Side-chain swaps in a nanobody against a barstar family protein

The target, a barstar family protein from Oleidesulfovibrio: MKDRQLLLFTDSSVHFCSKQSDIRDRYAESKVMETSFANVKSKLDLMIEIEKVMQFPDYFGRNWDALEECMQDMKWLPAKHYILIIHDAEDCWKNIPEVVYTLIEIWVDSALYWRKRETAFHLVFTV

The starting nanobody, numbered sequentially along its chain: QVQLVESGGGLVQPGRSLRLSCAASGYIDSRRSRAWYRQAPGKQRELVASILRSGTLIYADSVKGRFTISRDNGKNTVYLQMNSLKPEDTAVYYCNVTREDYWGQGTQVTVSS

Here is the predicted structure of the unmutated complex.
Amino acid sequence: MKDRQLLLFTDSSVHFCSKQSDIRDRYAESKVMETSFANVKSKLDLMIEIEKVMQFPDYFGRNWDALEECMQDMKWLPAKHYILIIHDAEDCWKNIPEVVYTLIEIWVDSALYWRKRETAFHLVFTV
Amino acid sequence: QVQLVESGGGLVQPGRSLRLSCAASGYIDSRRSRAWYRQAPGKQRELVASILRSGTLIYADSVKGRFTISRDNGKNTVYLQMNSLKPEDTAVYYCNVTREDYWGQGTQVTVSS
């Protein structure tokens, strides 16, 4: 069961790989944000983890719309490019897959926003 | 409060087509993503297709090239055209308004000779 991950149509902004070092090398000027979803068991846990790793400001409302607004702002953490690396998401895929898919959808829309501004915005799930 | 009603499921032979519809009662912000999920017995619920507010389409690799998601905002309805159906497509199909946690009751699709 757990080894049957849904393979999404991955555009150039969302990656599933075991070699995150290749991503880091390719985007050497990037701000690399790295965390583990081992303890993420709910939508709220996910919001708190993202808030922490992306250093969202105190006004973050911990909802999907607020997440998107913050992901498309990032003025508190300026960088040429952004990479978020998430380890240990297997249990999230198993137990709360729709929450992970919603994160991915928001990331894809945010990556399109940043692409128009010549900034790469990459999400990596290590497998 | 929004209610989603799926229709168009049924029993079909492999290689045939079905078109699922998801009608919504009530207001849905046109900027929300609309999605189709499916769940087979004993399996996890999985994303089949999503149409994002930007118009970007996301498909599961297993259905890409065979399934097409579309929406008609005037009818407050989203569709899933399923071509070249395979037995492994057998599942209950659910529509969803992403972020809003609105789900339909599901429609059964069975692909069997």

Every structure and change in binding described here was predicted, and none was measured.

The first variant was Thr56Ala/Ile58Leu, in the nanobody's CDR2 loop. Thr56 had grazed the target's Val108 and Leu112, and Ile58 its Leu8, Phe9 and Glu105. With both swaps applied, predicted binding was enhanced, and this became the template, the design on which further swaps were made. Ala56 settled against the target's Phe9 and Leu58 against its Glu105. Nonpolar side chains of these shapes probably fitted more snugly, though neither swap could be credited alone.

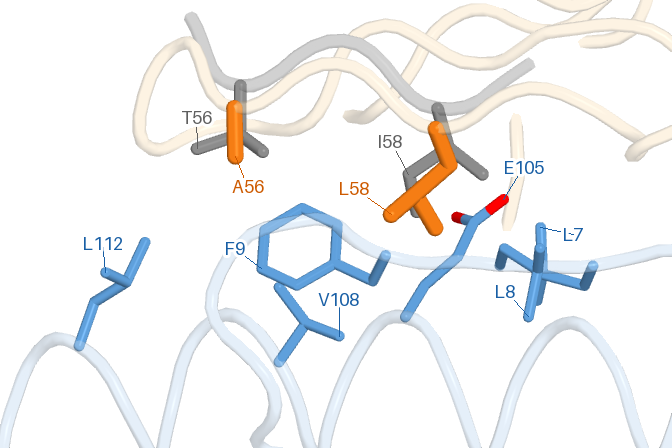
Thr56Ala/Ile58Leu near the target's Phe9, Glu105 and Val108, with old side chains in gray, new ones in orange and target residues in blue. These views use one predicted model apiece and draw its polar contacts as dashes; only those that persist from model to model count as bonds in the text.

Leu52Gly removed a CDR2 side chain that lay across the target's Glu105, Val108 and Asp109. Engineered into the template, it loosened predicted binding. Gly52 kept only a faint contact with Asp109. Even charged residues have carbon stems to lean on, and leucine had probably been covering these along with the valine.

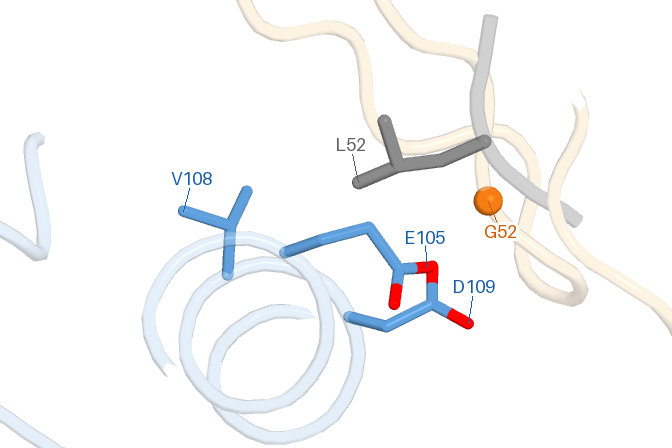
Leu52Gly beside the target's Glu105, Val108 and Asp109.

Ala56Gly/Tyr59Arg changed the CDR2 alanine resting on the target's Phe9 and a tyrosine that skimmed its Leu6 and Leu7. The computed outcome was negative for binding. Gly56 made no lasting contact, and Arg59 only brushed the target's Leu8. Losing alanine's methyl group, or putting a charge beside leucines, may have been the cost.

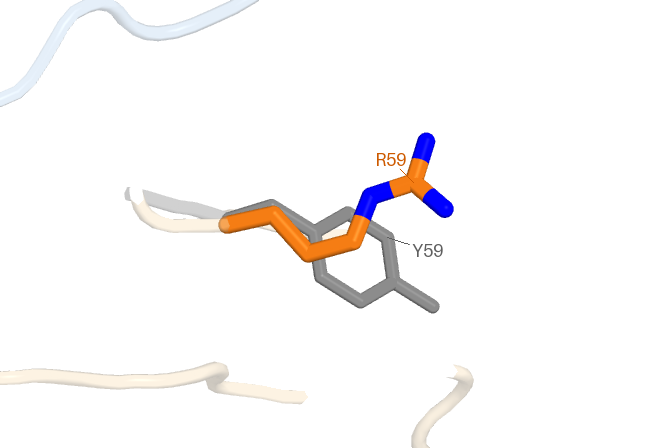
Tyr59Arg, with no target residue close enough to be drawn.

In CDR3, Thr98Pro replaced a residue that sat against the target's Thr102 and hydrogen-bonded to its Glu105. Following the swap, the modelled complex showed improved binding, and it became the template. Pro98 gave up that bond but stayed against Thr102, while the backbone of the binder's Arg53 and Ser54 gained hydrogen bonds to the target's Asp109. Proline restricts the backbone, which may have seated the nanobody so that CDR2 met the target better.

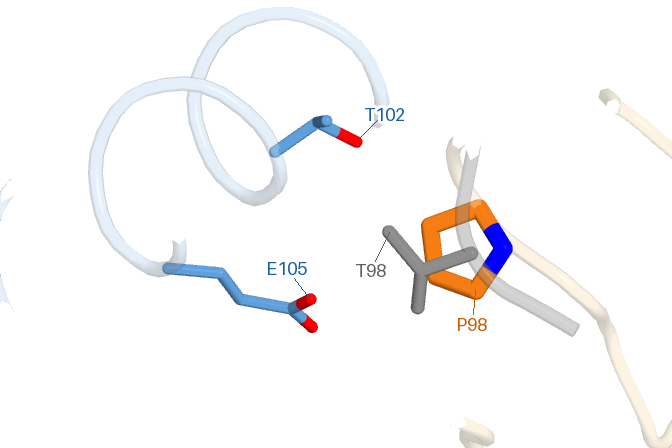
Thr98Pro beside the target's Thr102 and Glu105.

Ser33Asn/Pro98Thr paired a return to threonine, in place of the proline against the target's Thr102, with a change to a CDR1 serine that hydrogen-bonded to its Glu105. Given these swaps, the target was expected to find the nanobody a far looser partner. Thr98 regained its bond to Glu105, but Asn33 barely reached that residue, and CDR2's backbone bonds to the target's Asp109 disappeared. Those bonds seemed to depend on the proline, although asparagine may have added to the loss.

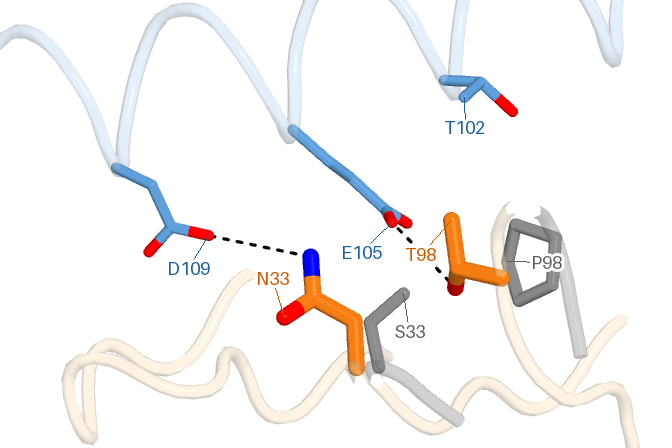
Ser33Asn/Pro98Thr near the target's Thr102, Glu105 and Asp109.

Leu52Asn/Arg99Tyr altered the leucine spanning the target's Glu105, Val108 and Asp109, plus a CDR3 arginine that lay against its Trp64 and Ile106 and formed salt bridges with its Asp65 and Glu68. With the pair applied, predicted binding was greatly reduced. The variant could not be placed reliably, so its contacts were unknown. Asparagine is a polar substitute for leucine and tyrosine cannot form salt bridges, so either could have been responsible.

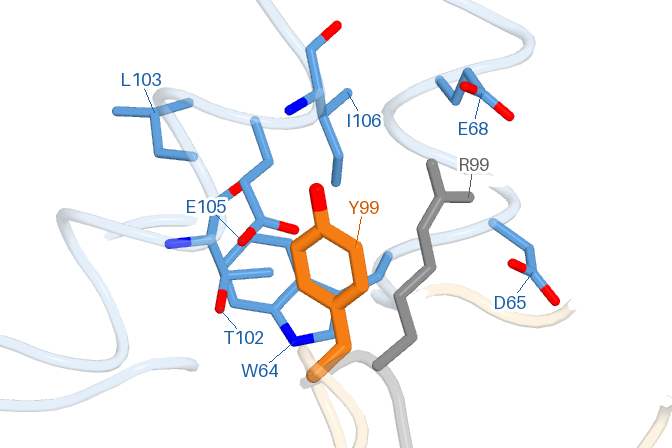
Arg99Tyr laid onto the template's pose, near the target's Trp64, Asp65, Glu68 and Ile106.

Ile28Leu changed a CDR1 residue with no consistent target contact. Engineered into the template, it roughly preserved predicted binding and was not carried forward. Leu28 also stayed clear of the target, which probably explained the indifference. The binder's Glu100 came near the like-charged Asp65 of the target, without evident cost.

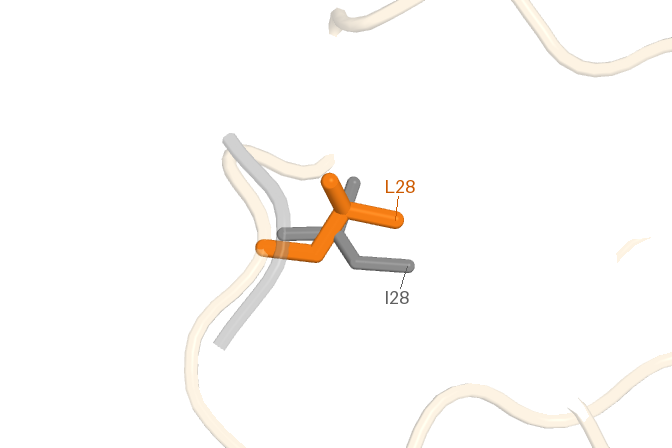
Ile28Leu, with no target residue near enough to show.

Ser54Tyr/Pro98Ser replaced the CDR2 serine that bonded to the target's Asp109 through both backbone and side chain, and the proline beside its Thr102. The computed outcome was strongly negative for binding. Ser98 hydrogen-bonded to the target's Glu105, but Tyr54 merely leaned on Asp109, and the binder's Arg53 lost its backbone bond there too. Again, a bond to Glu105 apparently could not make up for disturbing those around Asp109.

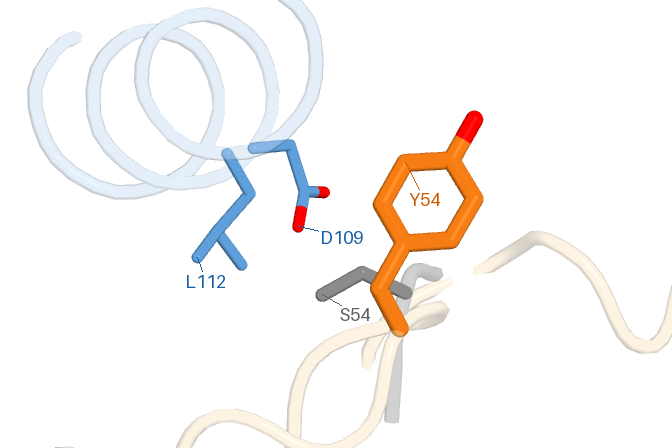
Ser54Tyr beside the target's Asp109 and Leu112.

Leu58Asn changed a CDR2 residue that, in this template, lightly touched the target's Leu8, Phe9, Thr10 and Glu105. Following this single swap, the complex showed severely impaired binding in the prediction, and no dependable arrangement emerged. Asparagine is about leucine's size, so the likely trouble was a polar amide in largely greasy surroundings. Light contacts had not made the position dispensable.

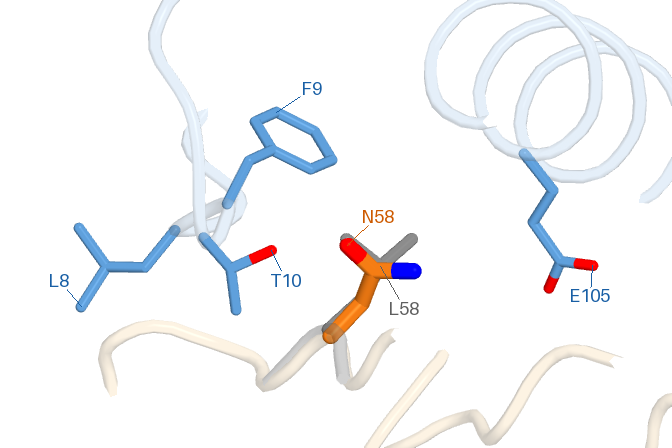
Leu58Asn laid onto the template's pose, near the target's Leu8, Phe9, Thr10 and Glu105.

Arg53Asn/Leu57Tyr came next, both in CDR2. Arg53 had a salt bridge to the target's Glu68 and a backbone bond to its Asp109, while Leu57 grazed its Thr10. With these engineered in, the target was expected to find the nanobody a tighter partner, and the variant became the template. Asn53 kept only the backbone bond, and Tyr57 made no stable contact. However, the binder's Ser54 now pressed against Asp109, and its Leu58 against the target's Glu105 and Val108. A closer fit of the loop may have outweighed the lost salt bridge, though which swap produced it was unclear.

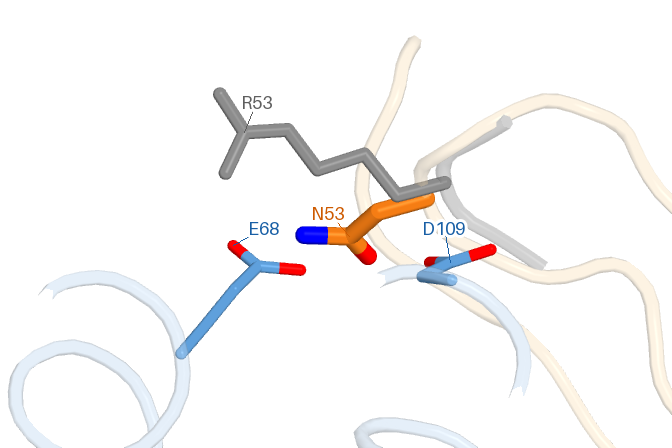
Arg53Asn beside the target's Glu68 and Asp109.

Leu52Phe/Ser54Trp put aromatic rings in place of the leucine over the target's Glu105, Val108 and Asp109 and the serine bonded to that aspartate. With both applied, predicted binding was reduced. The nanobody took a different pose, with Phe52 against the target's Tyr101. Trp54 bonded to that tyrosine's backbone and lay among the target's Leu6, Phe9, Ile104 and Glu105. The rings were probably too bulky for the original fit, and the new contacts did not compensate.

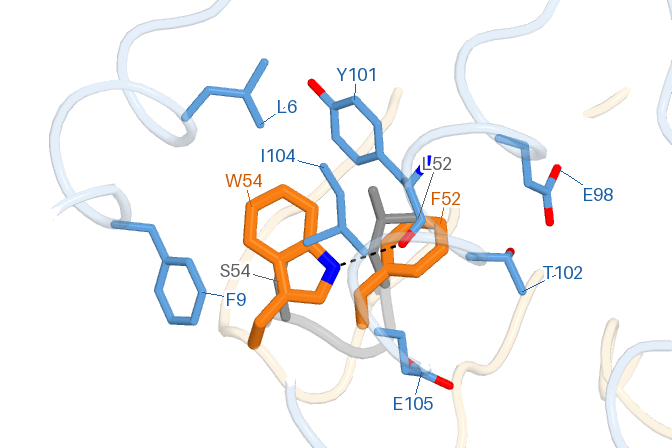
Leu52Phe/Ser54Trp with the old binder laid onto the new pose, near the target's Leu6, Phe9, Tyr101 and Glu105.

Ala35Pro/Leu58Trp changed a CDR1 alanine that just reached the target's Glu105 and the leucine against its Glu105 and Val108. Engineered into the template, the pair sharply loosened predicted binding and left the nanobody's placement uncertain. Proline may have distorted the strand it sat in, or tryptophan may have overfilled the leucine's space.

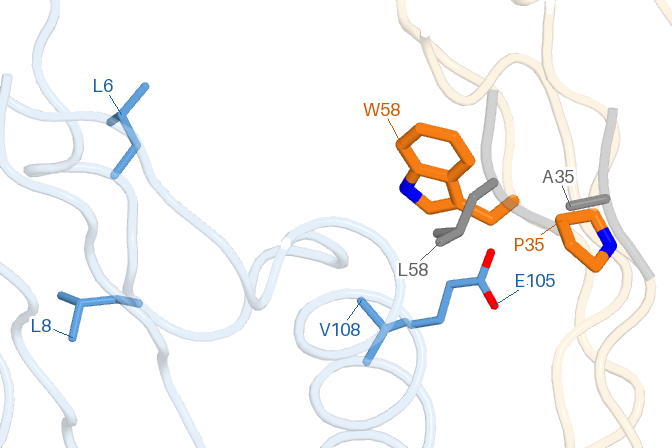
Ala35Pro/Leu58Trp near the target's Leu6, Leu8, Glu105 and Val108.

Tyr59Leu/Arg99Gly replaced a CDR2 tyrosine that by now had no regular target contact, and the arginine bridging the target's Asp65 and Glu68. The computed outcome was heavily negative for binding, with no trustworthy pose. Arg99 was the likelier cause, since glycine offers neither its charge nor the long stem that lay against the target's Trp64 and Ile106.

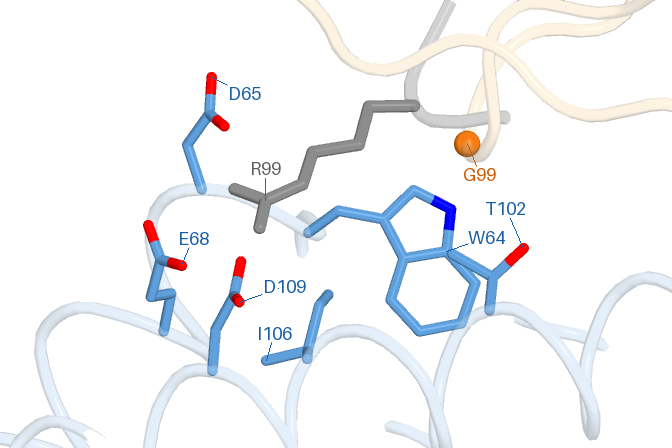
Arg99Gly laid onto the template's pose, near the target's Trp64, Asp65, Glu68 and Ile106.

Arg32Ala/Pro98Ile changed a CDR1 arginine salt-bridged to the target's Asp65, and the proline, now in light contact with its Trp64, Thr102 and Glu105. Following these swaps, the modelled complex showed greatly impaired binding. Ile98 lay against Thr102 and Glu105, but Ala32 lost touch with the target, and the close packing of the binder's Ser54 and Leu58 went too. The missing charge and a less settled CDR2 could both have contributed.

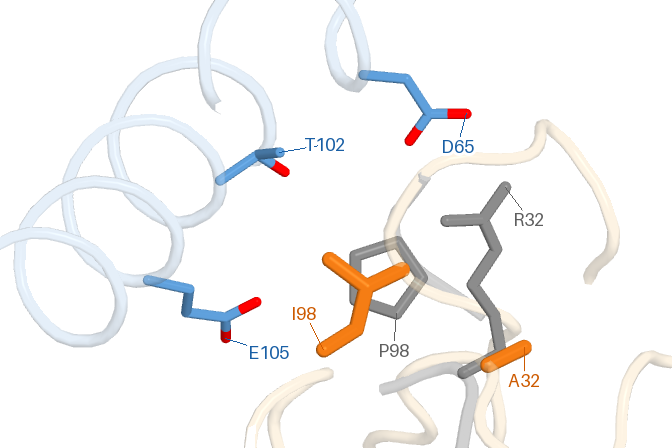
Arg32Ala/Pro98Ile near the target's Asp65, Thr102 and Glu105.

Leu52Phe was then tried alone, on the leucine covering the target's Glu105, Val108 and Asp109. With it engineered in, the target was expected to find the nanobody a looser partner. Phe52 kept Glu105 and Val108 but not Asp109. The binder's Arg99 gained a salt bridge to Glu105, while its Ser50 lost a hydrogen bond there and its Gln44 let go of the target's Lys94. The larger ring seemed to nudge the whole interface out of register.

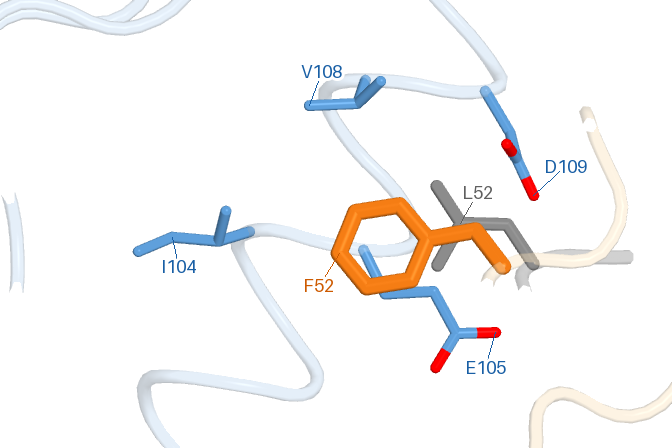
Leu52Phe beside the target's Ile104, Glu105, Val108 and Asp109.

Leu52Tyr/Leu58Ile changed both CDR2 leucines resting on the target's Glu105 and Val108. With the two applied, predicted binding fell steeply, and no convincing pose was found. Isoleucine had been accommodated at 58 in the starting design, so suspicion fell mainly on tyrosine's bulk, in keeping with phenylalanine's result.

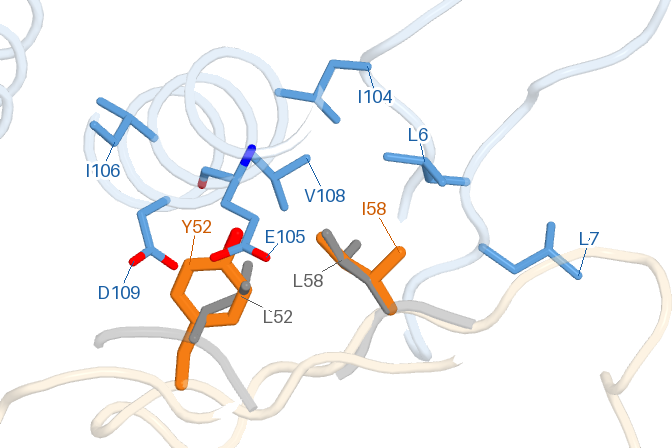
Leu52Tyr/Leu58Ile laid onto the template's pose, near the target's Glu105, Val108 and Asp109.

Ser54Asp/Ala56His replaced the serine bonded to the target's Asp109 and the alanine that now skimmed its Leu112. Engineered into the template, these greatly loosened predicted binding. The pose shifted, taking Asp54 to the target's Val108 and Leu112, and His56 to its Asp11 and Ser12. New contacts formed with the target's Trp93 and Tyr101, but the binder's Arg32 lost its salt bridge, and Tyr37 and Gln44 also lost contacts. Repulsion between Asp54 and Asp109 was a plausible trigger, though histidine's size may have mattered too.

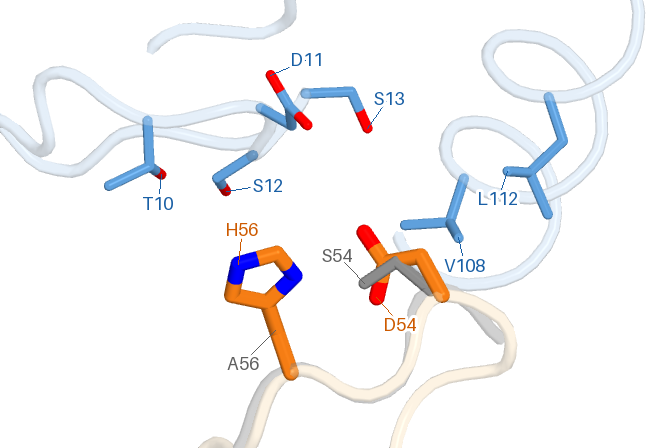
Ser54Asp/Ala56His with the old binder laid onto the new pose, near the target's Asp11, Ser12, Val108 and Leu112.

Arg32Tyr/Ser33Leu changed the CDR1 arginine paired with the target's Asp65 and the serine now only brushing its Glu105. The computed outcome was negative for binding. Tyr32 hydrogen-bonded to Asp65, and Leu33 made no lasting contact. The binder's Asn53 gained a bond to the target's Glu68, but its Ser54 sat less closely against the target's Asp109. A neutral hydrogen bond was probably an incomplete substitute for the salt bridge.

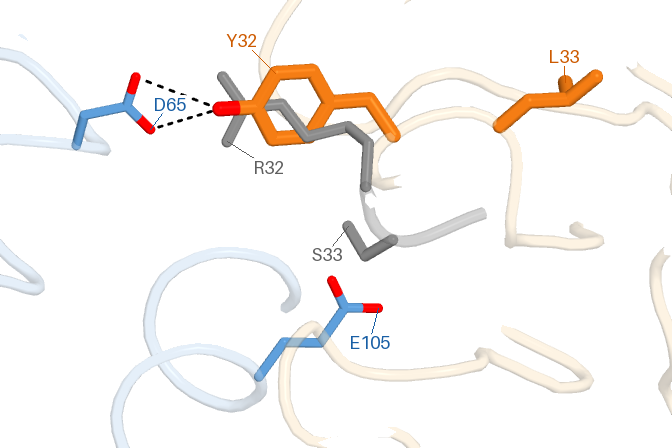
Arg32Tyr/Ser33Leu near the target's Asp65 and Glu105.

The best design overall carried Arg53Asn/Thr56Ala/Leu57Tyr/Ile58Leu/Thr98Pro. It was predicted to bind far better than the starting nanobody, with a confidently modelled interface.

Its sequence: QVQLVESGGGLVQPGRSLRLSCAASGYIDSRRSRAWYRQAPGKQRELVASILNSGAYLYADSVKGRFTISRDNGKNTVYLQMNSLKPEDTAVYYCNVPREDYWGQGTQVTVSS

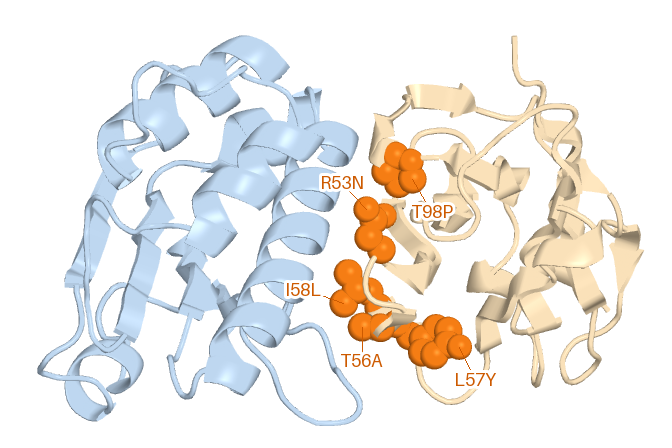
The final complex, with the target in pale blue, the binder in pale orange and side chains that differ from the start as orange spheres.

Against this acidic, helical face of the target, the predictions favored arginines at binder positions 32 and 99, both pairing with the target's Asp65 and the latter also reaching its Glu68, Trp64 and Ile106. Both were only ever changed alongside other residues. They favored medium-sized, nonpolar leucines at 52 and 58 over the target's Glu105 and Val108, a small hydrogen-bonding serine at 54 facing its Asp109, and proline at 98, which seemed to help CDR2's backbone bond to that aspartate. The binder's Ser50 bonded to Glu105, while its framework residues Tyr37, Leu47 and Trp103 covered the target's Glu98 and Tyr101, and Gln44 held its Trp93 and Lys94. None of those five was varied.

The predictions disfavored glycine or an aromatic ring at 52 and a polar amide at 58. With less certainty, since the swaps came in pairs, they also argued against bulk or negative charge at 54, losing either arginine, and trading Pro98 for a hydrogen bond to the target's Glu105.